# Reviewing mutations in an antibody Fv against an OmpR/PhoB-type domain

The target was an OmpR/PhoB-type domain-containing protein from the Rhizobium/Agrobacterium group, possibly a single domain of it: MNHIPQTSQFCCPSCGGHIGTAAPLEQVVENITQPSRRIIMAMLAEKPGKAVYRDRIIDRIYGGRADGGPDTADHVIAAIVSQLRRQIEPFGWTITNSRGGAGNLAQWRLIPVEVTP

The starting antibody Fv had these heavy and light chains: VH: QVQLVQSGSEVKKPGASVKVSCKASGYNFNDDSLSWVRQAPGQGLEWMGWIKLYRSRRKYGNNLQGRVTVTTDTSTATAYMEVRSLTSDDTAVYYCARRNLEDEDLPFDVWGQGTLVTVSS VL: DVVMTQSPLSLPVTLGQPASISCRSSQSLIDLAGEILLNWFQQRPGQSPRRLIYKVSDRVSGVPDRFSGSGSGTTFTLKISRVEAEDVGIYYCMQVAHSPDTFGQGTKVEIK

The site centered on the target's D67–T72 loop and the helix running from D74 to R86. Heavy-chain W50, K52, Y54 and K59 engaged the acidic target residues D71 and D74, while light-chain CDR-L1 lay against target Y62, V76 and I80. Residues are numbered sequentially along each chain.

Binding was never measured; every structure and effect here came from computational prediction.

## Design 1: heavy-chain D31Y, K52L and D103N, light-chain E35D

The heavy-chain mutations were D to Y at position 31, K to L at 52 and D to N at 103, joined by light-chain E to D at 35. K52 had formed a salt bridge with target D74 and a hydrogen bond to the D71 backbone; the others had made little or no contact.

The calculation disfavored the combination and could not place the antibody reliably. Losing the lysine's charge was a plausible cause, though that mutation was not isolated.

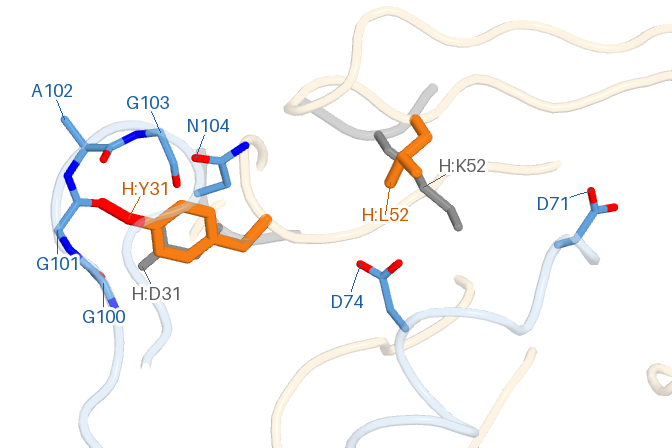
Heavy-chain D31Y and K52L near target D71, D74 and G100–N104, with old side chains gray, new ones orange and target residues blue. Only one of the repeated predictions is pictured each time, with dashes for its possible hydrogen bonds; some don't hold up in repeat predictions, and the text doesn't count them.

## Design 2: light-chain L32D

Light-chain L to D at position 32 replaced a leucine resting against target Y62.

Predicted affinity fell, and no dependable binding arrangement emerged. A carboxylate probably suited this largely hydrophobic patch poorly.

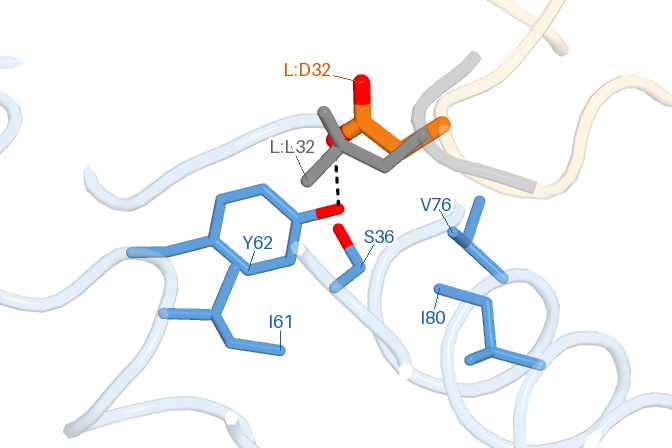
Light-chain L32D with target S36, I61, Y62, V76 and I80.

## Design 3: heavy-chain R55N

Heavy-chain R to N at position 55 exchanged an arginine that had touched target I58 and formed salt bridges with D55 and D59.

The modelled interaction got stronger, making this the incumbent. The asparagine hydrogen-bonded to target D55, while heavy-chain K52 packed against D74 and released the D71 backbone. A short polar side chain may have fitted better here, despite giving up the salt bridges.

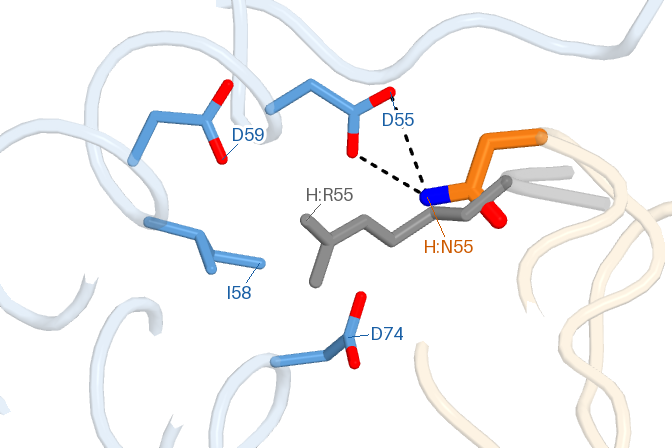
Heavy-chain R55N with target D55, I58, D59 and D74.

## Design 4: heavy-chain L106H, light-chain A33S

Heavy-chain L to H at position 106 accompanied light-chain A to S at 33. The leucine had packed against target H75, and the alanine's backbone had hydrogen-bonded to Q83.

The pair was predicted to destabilize the complex. The serine kept the backbone bond and touched target A79, but the histidine found no lasting partner. Lost packing against H75 may have contributed.

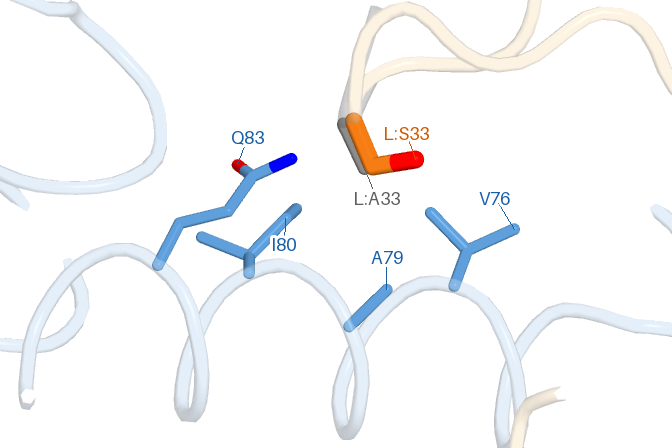
Light-chain A33S with target V76, A79, I80 and Q83.

## Design 5: heavy-chain E102D and L106V, light-chain E35D and V96L

Heavy-chain E to D at position 102 and L to V at 106 came with light-chain E to D at 35 and V to L at 96. E102 had paired with target R99, L106 had touched H75, and V96 had packed and backbone-bonded to T72. E35 had lacked a stable contact.

The calculation favored this design, which became the incumbent. The target R99 salt bridge and T72 contacts survived. Heavy-chain V106 only grazed target H75, but neighboring P107 now packed there, and heavy-chain K59 gained a salt bridge to target D71. These conservative changes may have settled the loops, though none could be credited alone.

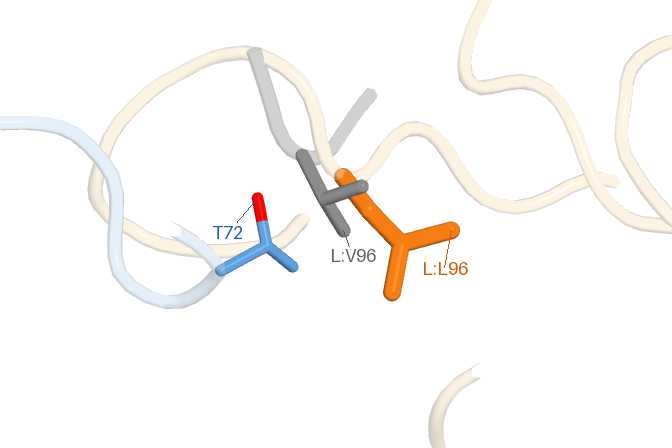
Light-chain V96L beside target T72.

## Design 6: heavy-chain R57K

Heavy-chain R to K at position 57 altered a salt-bridge partner of target D59.

Predicted affinity was essentially unchanged, and the incumbent stayed. Lysine made the same bridge, suggesting that either cation served.

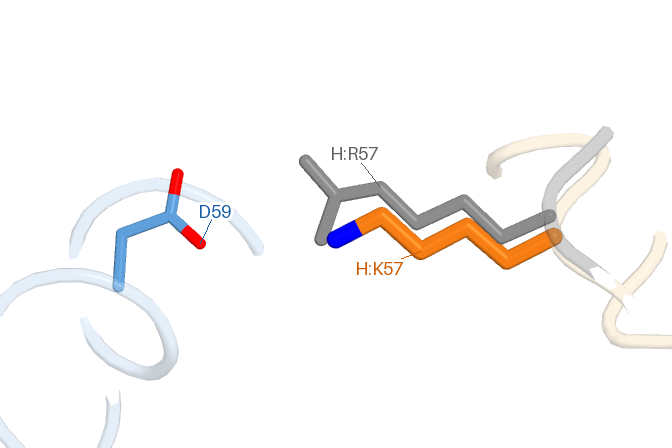
Heavy-chain R57K beside target D59.

## Design 7: light-chain L32M

Light-chain L to M at position 32 put a longer, unbranched side chain where leucine had met target Y62.

The mutation was expected to reduce affinity. Methionine touched target S36, I61 and Y62 and made a backbone hydrogen bond to S36, while the heavy chain lost contacts with target A102 and D59. Its extra reach may have disturbed the fit elsewhere.

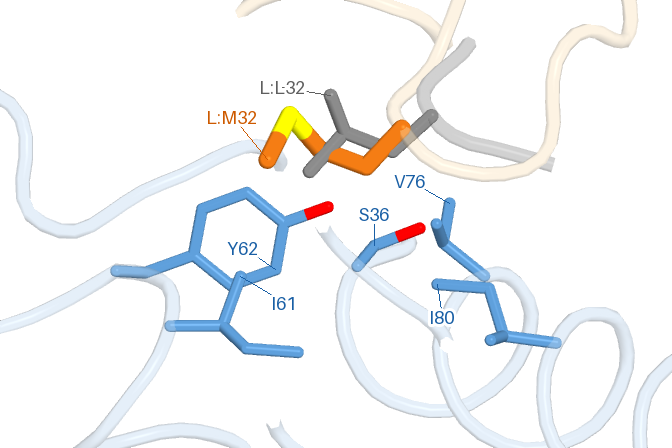
Light-chain L32M among target S36, I61, Y62, V76 and I80.

## Design 8: heavy-chain N30M and Y54I, light-chain D35M and K55S

This design combined heavy-chain N to M at position 30 and Y to I at 54 with light-chain D to M at 35 and K to S at 55. N30 had touched target A102, and Y54 had packed against D55, D74 and L105 while hydrogen-bonding to D74. The light-chain pair had made little or no contact.

The modelled interaction got much weaker. The antibody shifted, and although light-chain M35 reached target V76 and I80, heavy-chain I54 hardly engaged and W50 lost its bond to target D71. Removing the tyrosine's ring and hydroxyl was one likely contributor.

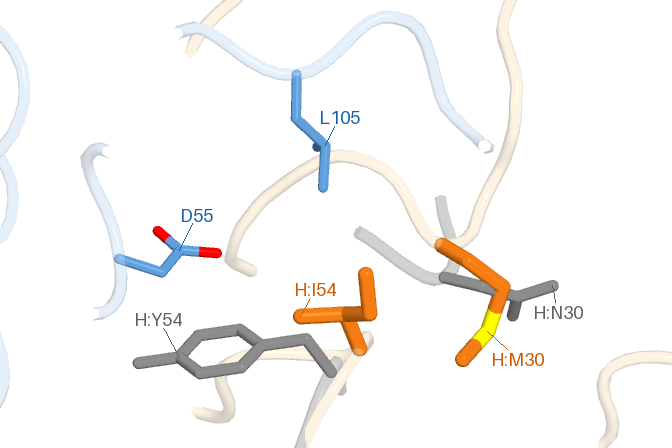
Heavy-chain Y54I and N30M near target D55 and L105, with the old binder overlaid on the new pose.

## Design 9: light-chain L32S

Light-chain L to S at position 32 shortened the side chain that had contacted target Y62.

Predicted affinity fell sharply, with no trustworthy placement of the antibody. Serine was presumably too small and polar to replace leucine's packing.

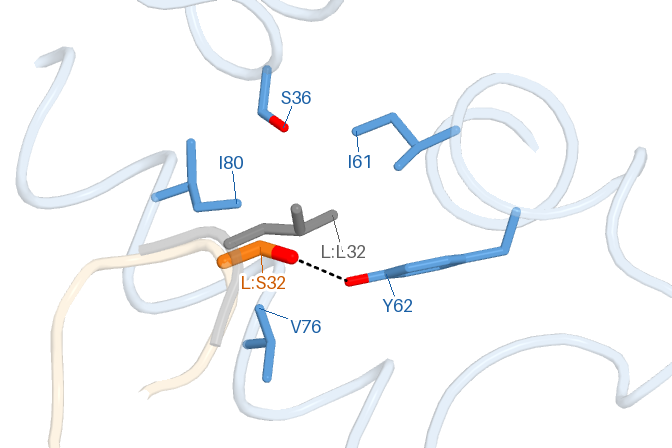
Light-chain L32S with target S36, I61, Y62, V76 and I80.

## Design 10: light-chain D31G

Light-chain D to G at position 31 removed a side chain that had leaned on target V76.

The calculation strongly disfavored it. Glycine made no persistent contact, although new packing appeared elsewhere, at target H75 and P70. Besides losing V76, the mutation may have loosened the loop carrying light-chain L32.

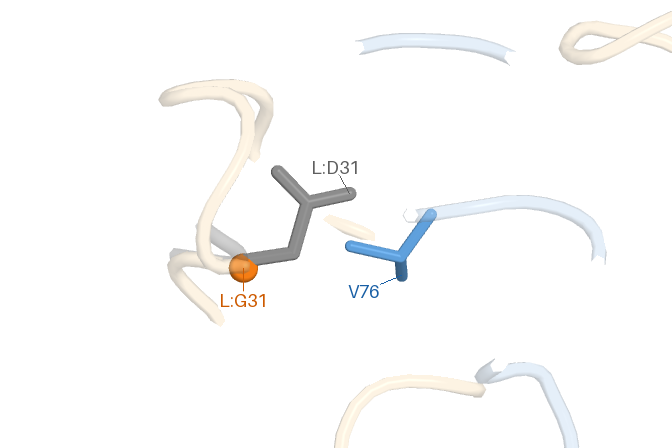
Light-chain D31G beside target V76.

## Design 11: light-chain L32I and L96R

Light-chain L to I at position 32 and L to R at 96 changed the leucines contacting target Y62 and T72, respectively.

The pair was predicted to destabilize the complex severely, and the binding geometry was left uncertain. Isoleucine's different branching, arginine's bulk and charge, or both could have been responsible.

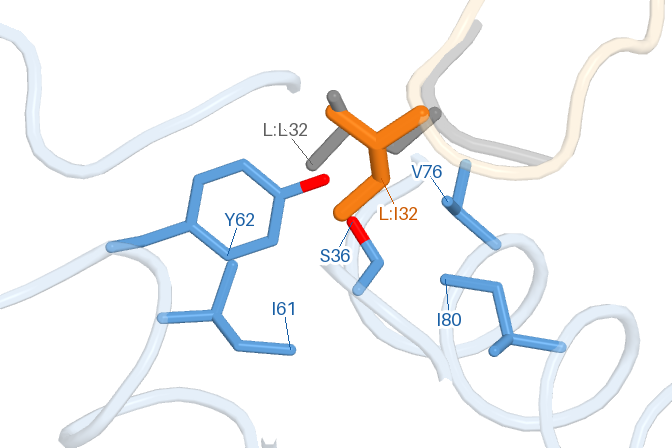
Light-chain L32I with target S36, I61, Y62, V76 and I80.

## Design 12: heavy-chain D103S, light-chain A97S

Heavy-chain D to S at position 103 was paired with light-chain A to S at 97. The aspartate had packed against target A78, and the alanine had brushed P70.

Predicted affinity rose, and this design became the incumbent. Both serines kept those contacts, so the local picture explained little. Elsewhere, heavy-chain D31 gained a salt bridge to target R99, heavy-chain K52 regained the D71 backbone, and light-chain L37 packed against T72, while contacts with target L105 and D59 lapsed. The benefit may have been indirect.

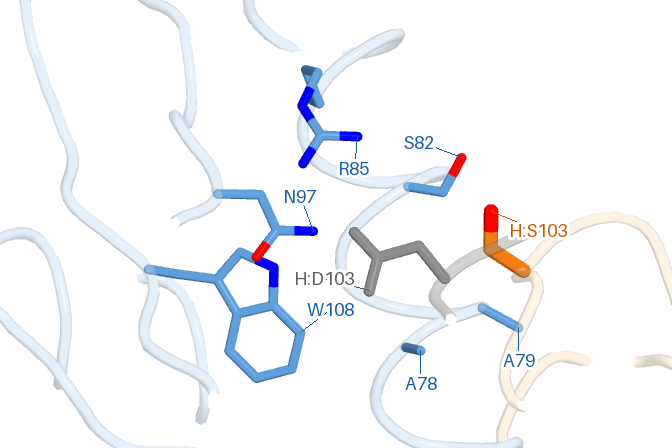
Heavy-chain D103S with target A78, A79, S82, R85, N97 and W108.

## Design 13: heavy-chain D31Y and Y54Q, light-chain L32F and A33G

Heavy-chain D to Y at position 31 and Y to Q at 54 joined light-chain L to F at 32 and A to G at 33. The original residues had engaged target R99, R54 and D74, Y62, and Q83, respectively.

Together they were expected to reduce affinity greatly. Heavy-chain Y31 touched target R99 and N104 without a salt bridge, and heavy-chain Q54 touched only L105. Light-chain F32 spread across target S36, I39, I61, I77 and I80 but left Y62, and G33 lost the Q83 bond. Broader hydrophobic contact apparently could not offset these losses.

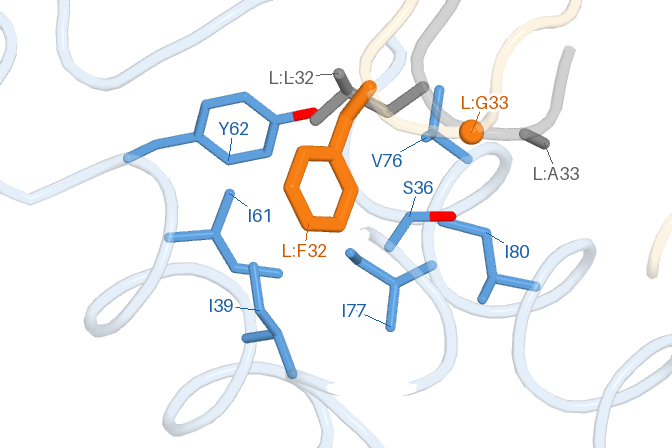
Light-chain L32F and A33G among target S36, I39, I61, Y62, V76, I77 and I80.

## Design 14: heavy-chain N100R

Heavy-chain N to R at position 100 changed a CDR-H3 residue with no regular target contact.

The modelled interaction weakened. Arginine also stayed clear of the target, and heavy-chain K52 lost its bond to the D71 backbone, suggesting an indirect effect on loop arrangement.

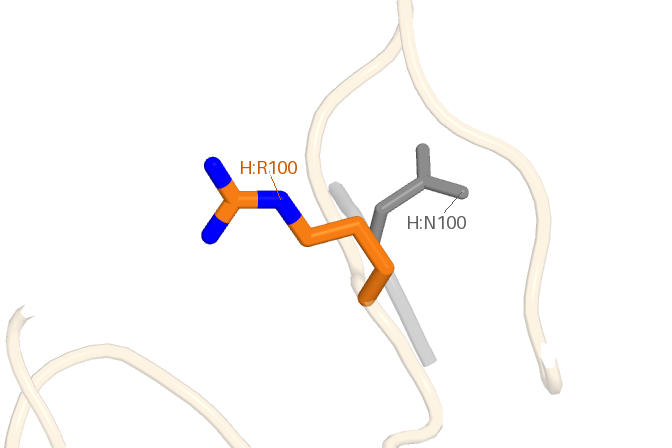
Heavy-chain N100R, with no target residue close enough to be drawn.

## Design 15: heavy-chain P107S, light-chain G34D

Heavy-chain P to S at position 107 accompanied light-chain G to D at 34. The proline had packed against target T72; the glycine had made no consistent contact.

The calculation disfavored the pair. Neither new residue held the target, and light-chain S99 left target P70, although heavy-chain K59 gained backbone bonds to D67 and G69. Proline and glycine both shape loops, so either replacement could have mattered.

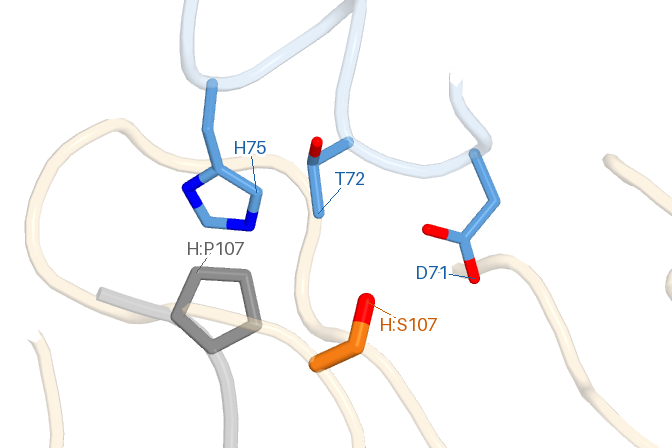
Heavy-chain P107S with target D71, T72 and H75.

## The final design and what the target wants

Design 12 was the overall best, carrying the mutations of designs 3, 5 and 12. Its predicted affinity was far above the start's, with moderate confidence in the modelled interface.

Its sequences were: VH: QVQLVQSGSEVKKPGASVKVSCKASGYNFNDDSLSWVRQAPGQGLEWMGWIKLYNSRRKYGNNLQGRVTVTTDTSTATAYMEVRSLTSDDTAVYYCARRNLDSEDVPFDVWGQGTLVTVSS VL: DVVMTQSPLSLPVTLGQPASISCRSSQSLIDLAGDILLNWFQQRPGQSPRRLIYKVSDRVSGVPDRFSGSGSGTTFTLKISRVEAEDVGIYYCMQLSHSPDTFGQGTKVEIK

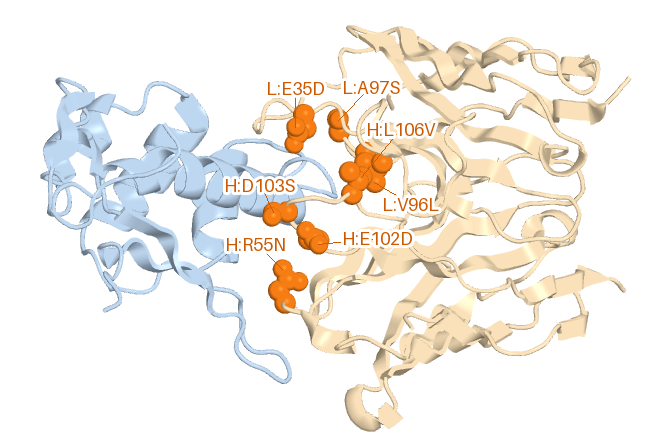
The final complex, with the target pale blue, the binder pale orange and side chains differing from the start as orange spheres.

The predictions favored hydrogen-bond donors and positive charge around target D71 and D74, supplied by heavy-chain W50, K52, Y54 and K59. Nearby, heavy-chain position 55 did better with asparagine than arginine, and position 57 accepted either arginine or lysine. Target T72 was covered by nonpolar heavy-chain P107 and light-chain L37 and L96, while acidic heavy-chain D31 and E104 paired with target R99 and R86.

The clearest preferences were light-chain L32 against target Y62 and light-chain D31 against V76. Every design replacing that leucine was disfavored, even those whose substitute touched more of the target. The predictions argued against glycine at light-chain 31 and arginine at heavy-chain 100. They also favored keeping heavy-chain K52, Y54 and P107, though those were only changed alongside other residues.